Substitutions in a minibinder against a Micromonosporaceae tyrosine-type recombinase/integrase

The starting design was a 69-residue minibinder that sat with its second helix against a mostly helical face of its target, a tyrosine-type recombinase/integrase from Micromonosporaceae. All structures and binding effects here were computed, not measured.

Target sequence, possibly a single domain of the protein: MALLDLTKLTNDLSSTWAGYLRDWDRTLRAGSYPETTRYNYLLAAAQLARYLAEHSPCPDAADAAEDPTEVTRGHAEAFQAWMIETRSASTALNKHKGLQQFFKWLLAEEDIDRSPMDRVRQPKTPQKLIPIMRDEDTKKLLHACKGKTFPHLRDERHPPVLQHGSAAVGGRQPAAR

Starting binder: SSADDEEAFDRILEEAKAAASKESDPSKRVRTFQRGFAAFFAKRRGSSRKPELKRDAERALPDFQRSLQ

A model of the two together, with the target as the first chain:
């Protein structure tokens, strides 16, 4: 069963991040965590690291992209907001829970003194947009607005993914789907 | 410059080895060694030398581990 391929999951991360995730996986295996849980947890941490390296606007994200003990509340909040915007609040909640477990483990390892997740509020997961955006009214609104808005999750709310000016240098990592 | 990066790398390498040598747990020793380079590489985000220096640090880890045997 090869759902979890740790080398593949971490090969674009810093050696420090990859080492921590390898050690965390060993700890999770010793705790009898099933592969699907370990995969989801490790992926959440890897996605945070990847976000810090490639997408974070925070001035000190470079330090946190190299070292998970440098992750701050601001980094975690920015990642959560980015996940809400680019994916969904429900997905962001799942990543939030995975990150809580990762930093809880770092606390137990005594590599940090306080979890950066302690003060991060869980995303609100309102169902109003999904159930309200049923076929009838949703189609009329999308037609009337006629933007790339609804596939972007919101007409004026979907941030444009403009990579033209910075495409000459790395930082453009293909998103794994 | 390139010479400055190599001098800093060598200093960081010795510091990483010294810090990691204090750890008795093999896993913490590896993490401590790797963390010794984190700030060095963070300052060199986007540097064309970063891939080569990362490879050098990765190769230095098993050499260090063998030196403790």
């Amino acid at each position: 069963m090869a759902l979890l391929d740790l080398t593949k999951l971490t090969n674009d991360l810093s050696s420090t991040w990859a080492g921590y995730l390898r050690d965390w996986d060993r700890t999770l295996r010793a705790g009898s965590y099933p592969e699907t849980t370990r995969y989801n947890y490790l992926l959440a941490a890897a996605q945070l690291a990847r976000y810090l390296a490639e997408h974070s606007p925070c001035p000190d994200a470079a330090d946190a992209a190299e070292d998970p003990t440098e992750v701050t509340r601001g980094h975690a909040e920015a990642f959560q907001a980015w996940m809400i915007e680019t994916r969904s609040a429900s997905t962001a909640l799942n990543k939030h829970k995975g990150l809580q477990q990762f930093f809880k483990w770092l606390l137990a390892e005594e590599d940090i003194d306080r979890s950066p997740m302690d003060r991060v509020r869980q995303p609100k997961t309102p169902q109003k947009l999904i159930p309200i955006m049923r076929d009838e009214d949703t189609k009329k609104l999308l037609h009337a607005c006629k933007g790339k808005t609804f596939p972007h999750l919101r007409d004026e709310r979907h941030p444009p993914v403009l990579q033209h000016g910075s495409a000459a240098v790395g930082g453009r990592q293909p998103a794994a789907r | 410059s390139s010479a400055d990066d190599e001098e800093a790398f060598d200093r960081i390498l010795e510091e990483a080895k010294a810090a990691a040598s204090k750890e008795s747990d093999p896993s913490k020793r590896v993490r401590t060694f790797q963390r010794g380079f984190a700030a060095f590489f963070a300052k060199r985000r986007g540097s064309s030398r970063k891939p080569e220096l990362k490879r050098d640090a990765e190769r230095a880890l098993p050499d260090f581990q063998r030196s403790l045997q």

At one end of helix 2, binder Ser27 hydrogen-bonded to target Arg26, and binder Lys28 to the backbone of target Glu109. Binder Arg31 and Arg35 lay against target Tyr20 and paired with acidic side chains, while binder Gln34 rested on target Ser15 and Thr16. Further along, binder Ala38, Phe41 and Ala42 covered target Ala62, Asp63, Glu66 and Asp67, and the binder's loop residue Arg45 reached the backbone of target Leu52 and Ala53. From helix 3, binder Lys50 formed a salt bridge with target Glu66, and binder Glu58 hydrogen-bonded to target Ser15.

Each round made one binder substitution in the running best, initially the starting design.

1. Predicted engagement of the target by the p.Lys28Tyr variant waned sharply. The lysine had donated a hydrogen bond to the backbone of target Glu109, and with tyrosine the binder had no reliable placement. A rigid, neutral ring was probably a poor replacement for a flexible amine beside this acidic patch.

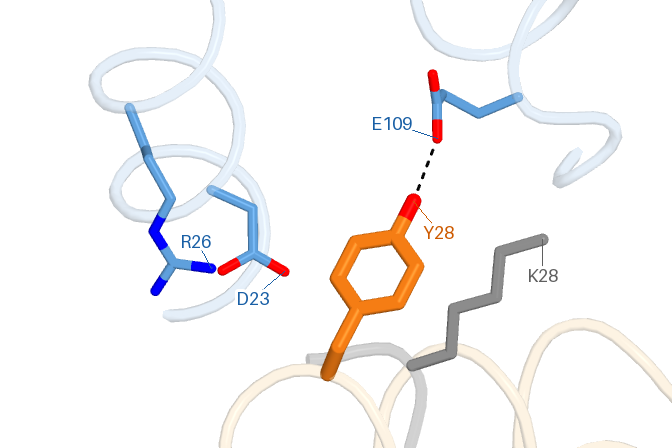
Close-up of p.Lys28Tyr, with the old side chain gray, the new one orange, and target Asp23, Arg26 and Glu109 blue. Only one of the repeated predictions is pictured each time, with dashes for its possible hydrogen bonds; the discussion ignores those that don't recur across predictions.

2. The p.Arg31Pro substitution greatly weakened predicted affinity. The arginine had lain against target Tyr20 and formed salt bridges with target Asp23, Glu109 and Asp111, whereas the variant gave no convincing complex. Proline removes the charge and also lacks the amide hydrogen a helix needs, so either lost pairing or a distorted helix 2 could have been responsible.

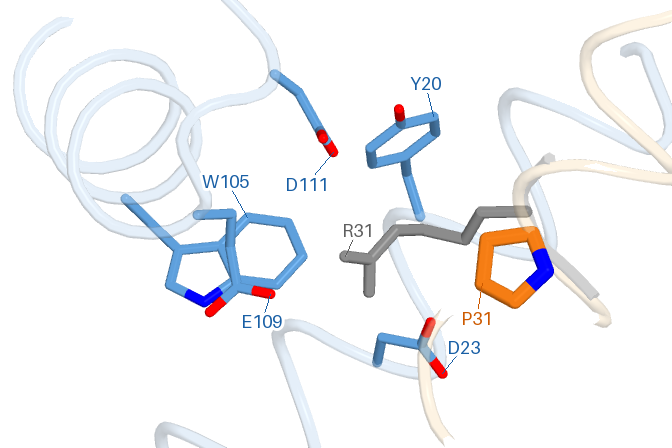
The p.Arg31Pro variant laid onto the earlier pose, with target Tyr20, Asp23, Trp105, Glu109 and Asp111.

3. Per the predictions, p.Arg35Gly appeared to compromise binding severely. This arginine had touched target Tyr20 and Thr69, hydrogen-bonded to the latter and paired with target Asp67. With glycine, the binder's position became uncertain, plausibly because glycine offers none of those side-chain interactions and tends to loosen a helix.

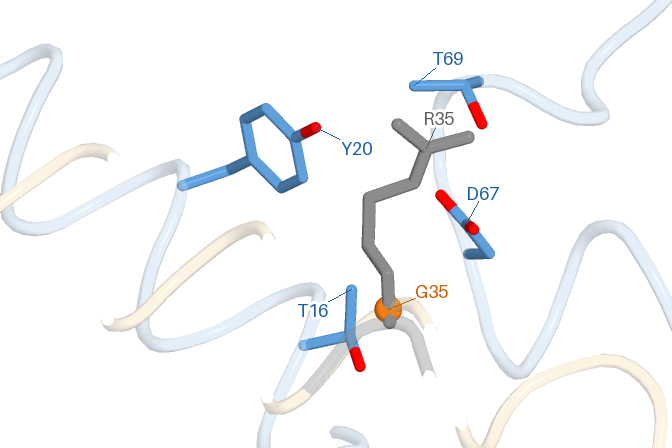
The site of p.Arg35Gly, with target Thr16, Tyr20, Asp67 and Thr69.

4. According to the structural model, p.Gln34Thr decreased binding. Threonine kept the backbone hydrogen bond and packing with target Thr16 but no longer reached target Ser15. Elsewhere, binder Arg45 lost its hydrogen bond to the backbone of target Ala53. A short, beta-branched side chain seemed to cover too little of this surface.

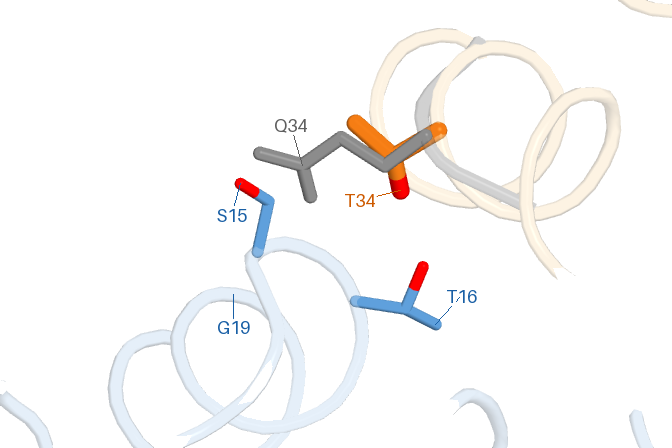
The site of p.Gln34Thr, with target Ser15, Thr16 and Gly19.

5. With the binder carrying p.Ala42Met, its expected affinity fell steeply. Alanine had fitted against target Ala62 and Asp63 near the end of helix 2, and the methionine variant could not be placed with confidence. The two proteins may have approached too closely there to accommodate a long side chain without shifting.

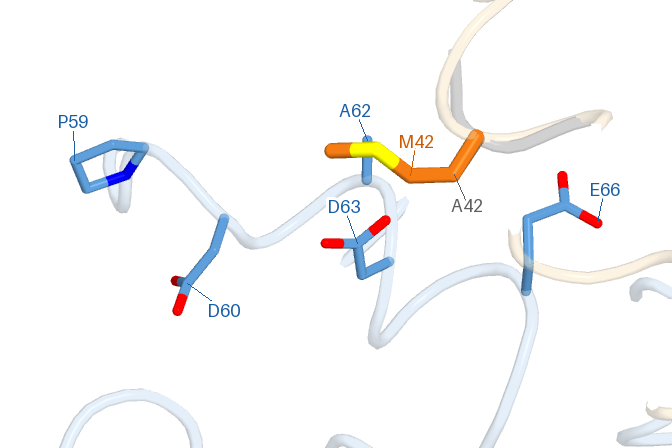
The p.Ala42Met variant overlaid on the earlier pose, with target Pro59, Asp60, Ala62, Asp63 and Glu66.

6. Modelled engagement of the target dropped heavily with p.Ala38Tyr. The alanine's methyl group had sat against target Glu66 and Asp67, and no dependable arrangement emerged with tyrosine. The likely cause was crowding, with a large ring holding helix 2 away from the target.

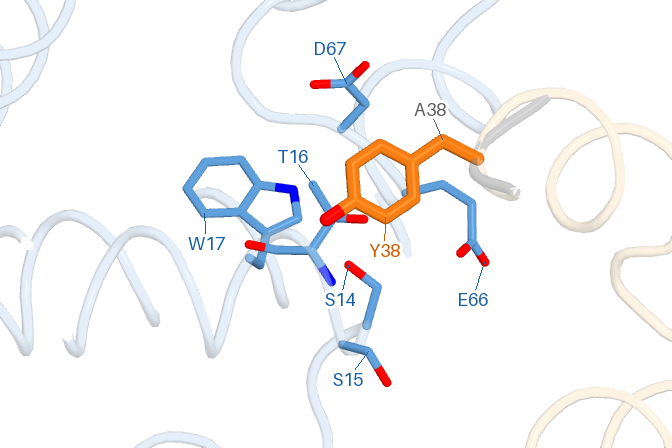
The p.Ala38Tyr variant laid onto the earlier pose, with target Ser14 to Trp17, Glu66 and Asp67.

7. As for p.Lys28Met, it left predicted affinity much weaker. No trustworthy complex replaced the one in which lysine bonded to the backbone of target Glu109. Methionine is similarly flexible and unbranched but lacks the charged amine, which suggested that shape alone was not enough.

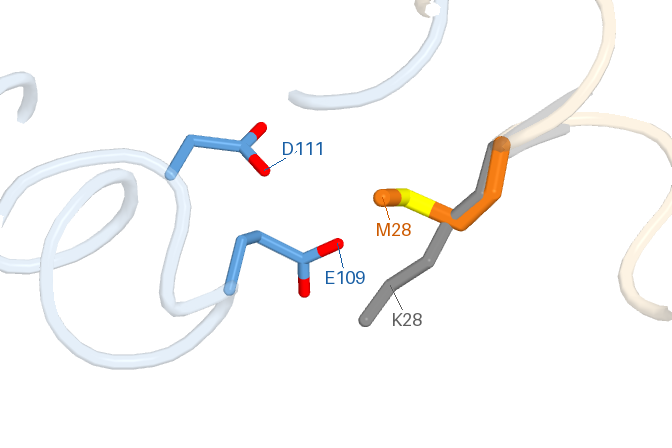
The p.Lys28Met variant overlaid on the earlier pose, with target Glu109 and Asp111.

8. In the calculations, p.Val30Tyr appeared to compromise binding. Valine, on helix 2, had only grazed target Arg22, and tyrosine did no more, while binder Gln34 lost its packing against target Ser15. The extra bulk apparently disturbed a neighbouring contact without adding a useful one.

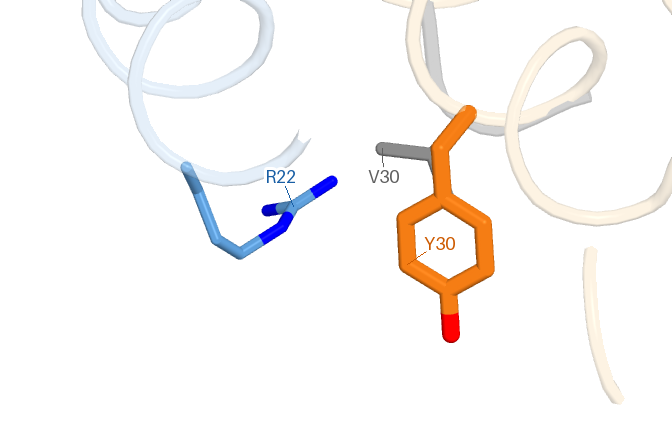
The site of p.Val30Tyr, with target Arg22.

9. The model indicated that p.Glu58Gln greatly decreased binding. Glutamate had hydrogen-bonded to target Ser15 from helix 3, and the variant had no well-defined position on the target. Glutamine can also form such a bond, so that contact did not explain the result, though the lost negative charge may have mattered. The starting design remained the running best.

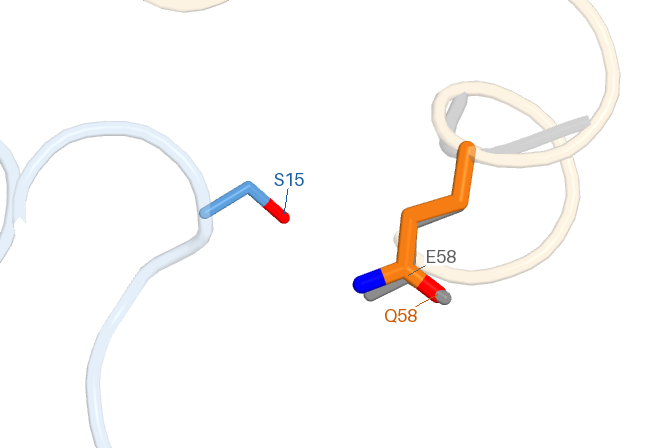
The p.Glu58Gln variant laid onto the earlier pose, with target Ser15.

10. Once the binder carried p.Gln34Tyr, its predicted affinity rose. Tyrosine kept glutamine's packing on target Ser15 and Thr16 and the backbone hydrogen bond to the latter. Binder Arg35 gained contact with target Thr16, and binder Ala42 with target Glu66, while binder Lys28 traded its backbone hydrogen bond to target Glu109 for a salt bridge. The broad ring may have seated helix 2 more snugly. This variant became the running best.

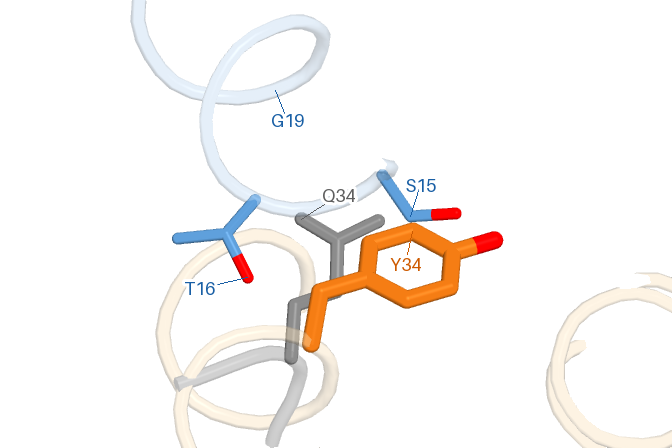
The site of p.Gln34Tyr, with target Ser15, Thr16 and Gly19.

11. Computed engagement waned greatly when p.Lys28Asn was added to the Tyr34 design. The lysine had been paired with the carboxylate of target Glu109, and with asparagine the docking was uncertain. A short, neutral amide presumably supplied neither the reach nor the charge.

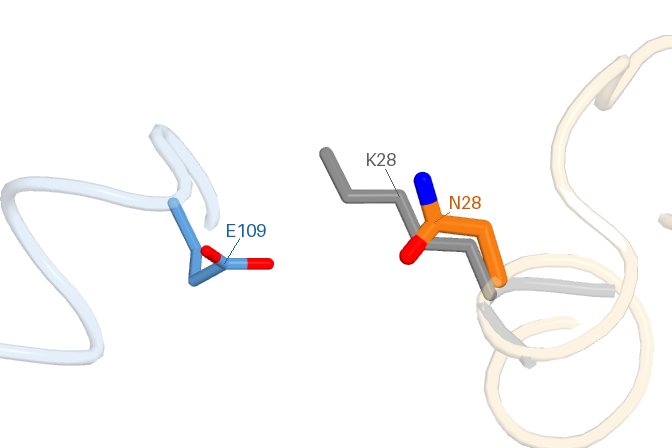
The p.Lys28Asn variant overlaid on the earlier pose, with target Glu109.

12. The charge reversal p.Lys28Glu severely weakened modelled affinity. It removed the positive partner of target Glu109, and no credible bound arrangement was found. Repulsion was a reasonable explanation, since the new carboxylate would have faced a patch that also held target Asp23 and Asp111.

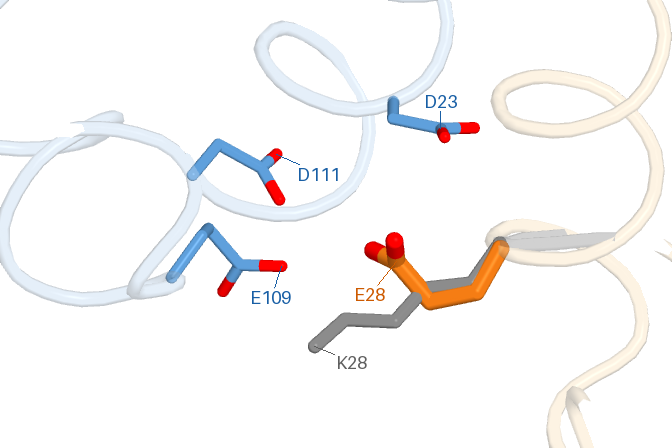
The p.Lys28Glu variant laid onto the earlier pose, with target Asp23, Glu109 and Asp111.

13. Per the predictions, p.Lys28Arg appeared to compromise binding badly. Arginine could in principle have kept the salt bridge to target Glu109, yet the binder could not be reliably positioned. Positive charge alone therefore seemed insufficient, and the wide guanidinium group may not have fitted where lysine's compact amine did.

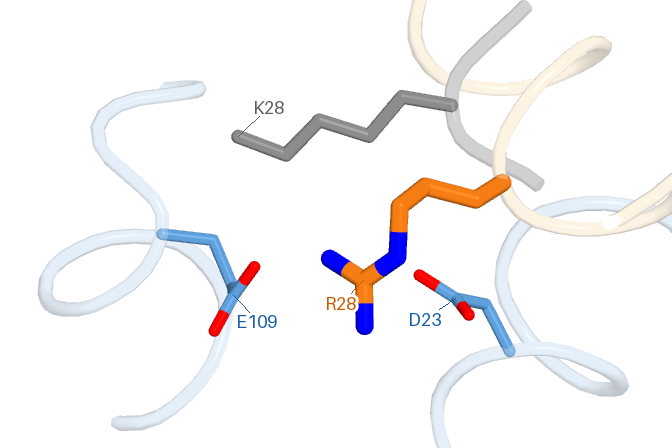
The site of p.Lys28Arg, with target Asp23 and Glu109.

14. According to the structural model, p.Lys28His decreased binding by a wide margin. Lysine's pairing with target Glu109 again gave way to an uncertain complex. Histidine is shorter and mostly uncharged at neutral pH, consistent with a site that needed lysine's reach, slim shape and charge together.

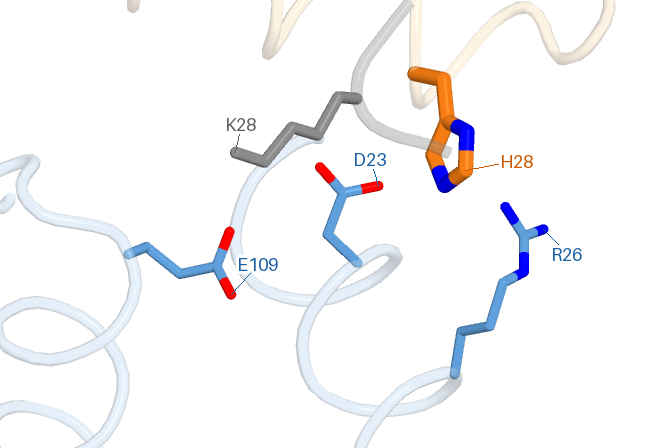
The site of p.Lys28His, with target Asp23, Arg26 and Glu109.

15. With p.Ala42Arg in the binder, expected affinity fell a long way. Arginine kept alanine's contact with target Asp63 and Glu66 and added a salt bridge to the former, but left target Ala62. Binder Lys54 gained a hydrogen bond to the backbone of target Leu13. However, binder Ser27 lost its bond to target Arg26, binder Ala38 came away from target Glu66, and binder Lys28 swapped its salt bridge with target Glu109 for a backbone hydrogen bond. As with methionine, the long side chain probably upset the wider fit. The Tyr34 design stayed the running best.

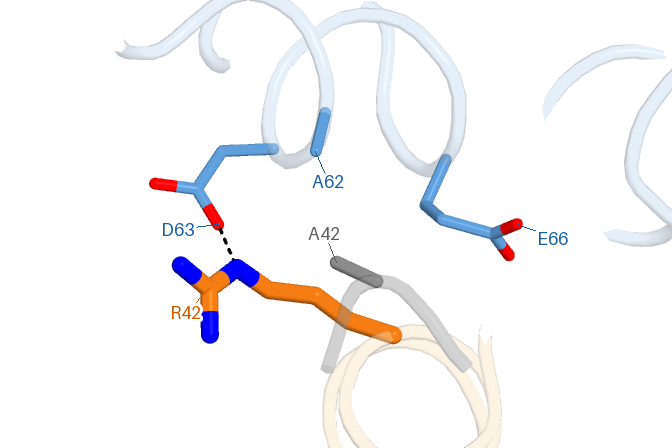
The site of p.Ala42Arg, with target Ala62, Asp63 and Glu66.

16. Predicted engagement of the target by the p.Glu58Asp variant intensified. Aspartate only brushed target Ser15, to which glutamate had hydrogen-bonded. Binder Lys28 regained its bond to the backbone of target Glu109 and binder Val30 settled against target Arg22, although binder Ser27 lost its bond to target Arg26. Taken with round 9, this suggested that negative charge here mattered more than the hydrogen bond, and that a shorter acid allowed a better fit. The substitution joined Tyr34 in the running best.

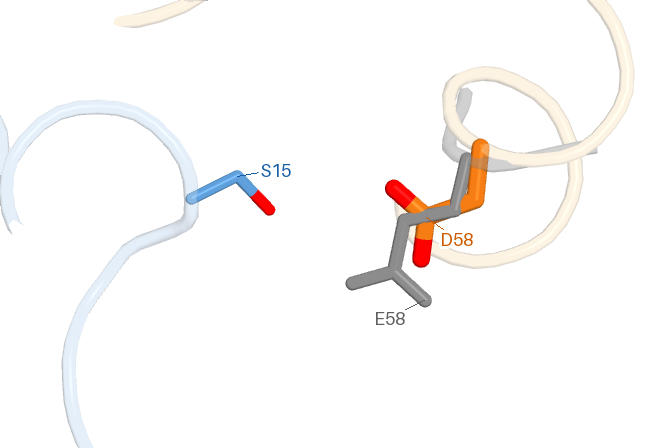
The site of p.Glu58Asp, with target Ser15.

17. The p.Lys50Leu substitution improved computed affinity. Lysine had formed a salt bridge with target Glu66, whereas leucine made no lasting contact with the target. Binder Ser27 recovered its hydrogen bond to target Arg26. These contacts did not fully explain the gain, though leucine favors helices and may have steadied helix 3. The substitution was kept.

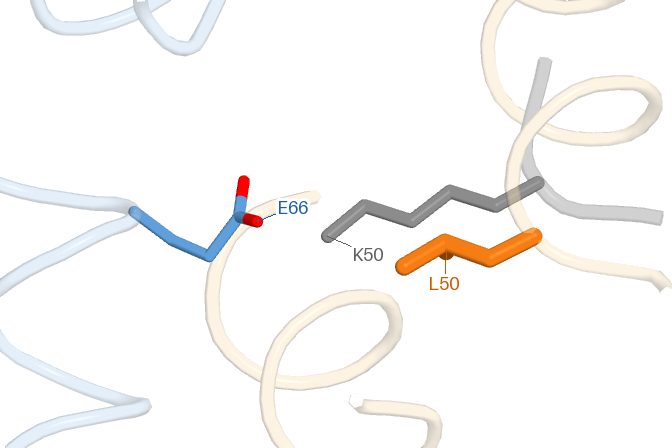
The site of p.Lys50Leu, with target Glu66.

The best design overall combined p.Gln34Tyr, p.Lys50Leu and p.Glu58Asp. It was predicted to bind far better than the starting design, with a confidently modelled interface.

Final binder: SSADDEEAFDRILEEAKAAASKESDPSKRVRTFYRGFAAFFAKRRGSSRLPELKRDADRALPDFQRSLQ

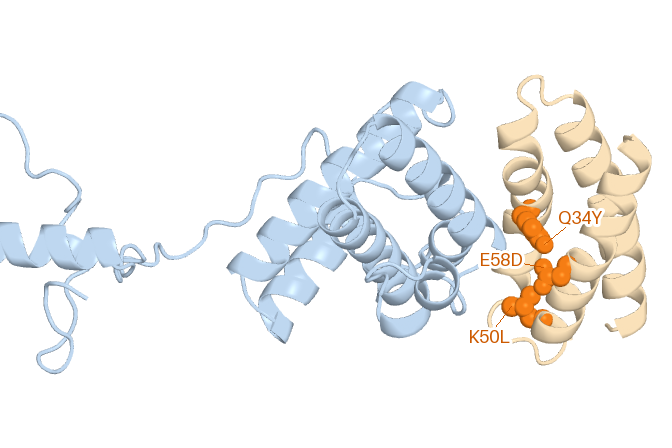
The whole final complex, with the target pale blue, the binder pale orange and the side chains that differ from the start as orange spheres.

Against this target, the predictions favored a helix presenting basic side chains to acidic patches. In the final model, binder Lys28 bonded to the backbone of target Glu109 and paired with target Asp111, and no replacement tried was tolerated, even arginine. Binder Arg31 paired with target Asp23, Glu109 and Asp111, despite the like charge of target Arg26 nearby, and binder Arg35 held target Asp67 and Thr69. Both arginines looked worth keeping, although they were tested only against helix-disrupting residues.

The predictions also favored an aromatic ring at binder position 34 over target Ser15 and Thr16, and small residues at binder positions 38 and 42. On the binder's third helix, they preferred a short acid at 58 and leucine at 50, with binder Lys54 paired to target Glu66 in the final model. Binder Ser27, Phe41 and Arg45 also made contacts but were never varied. The changes to avoid in the binder, by these predictions, were bulk at 30, 38 or 42, a short branched residue at 34, loss of the charge at 58, replacement of Lys28, and proline or glycine in place of the helix 2 arginines.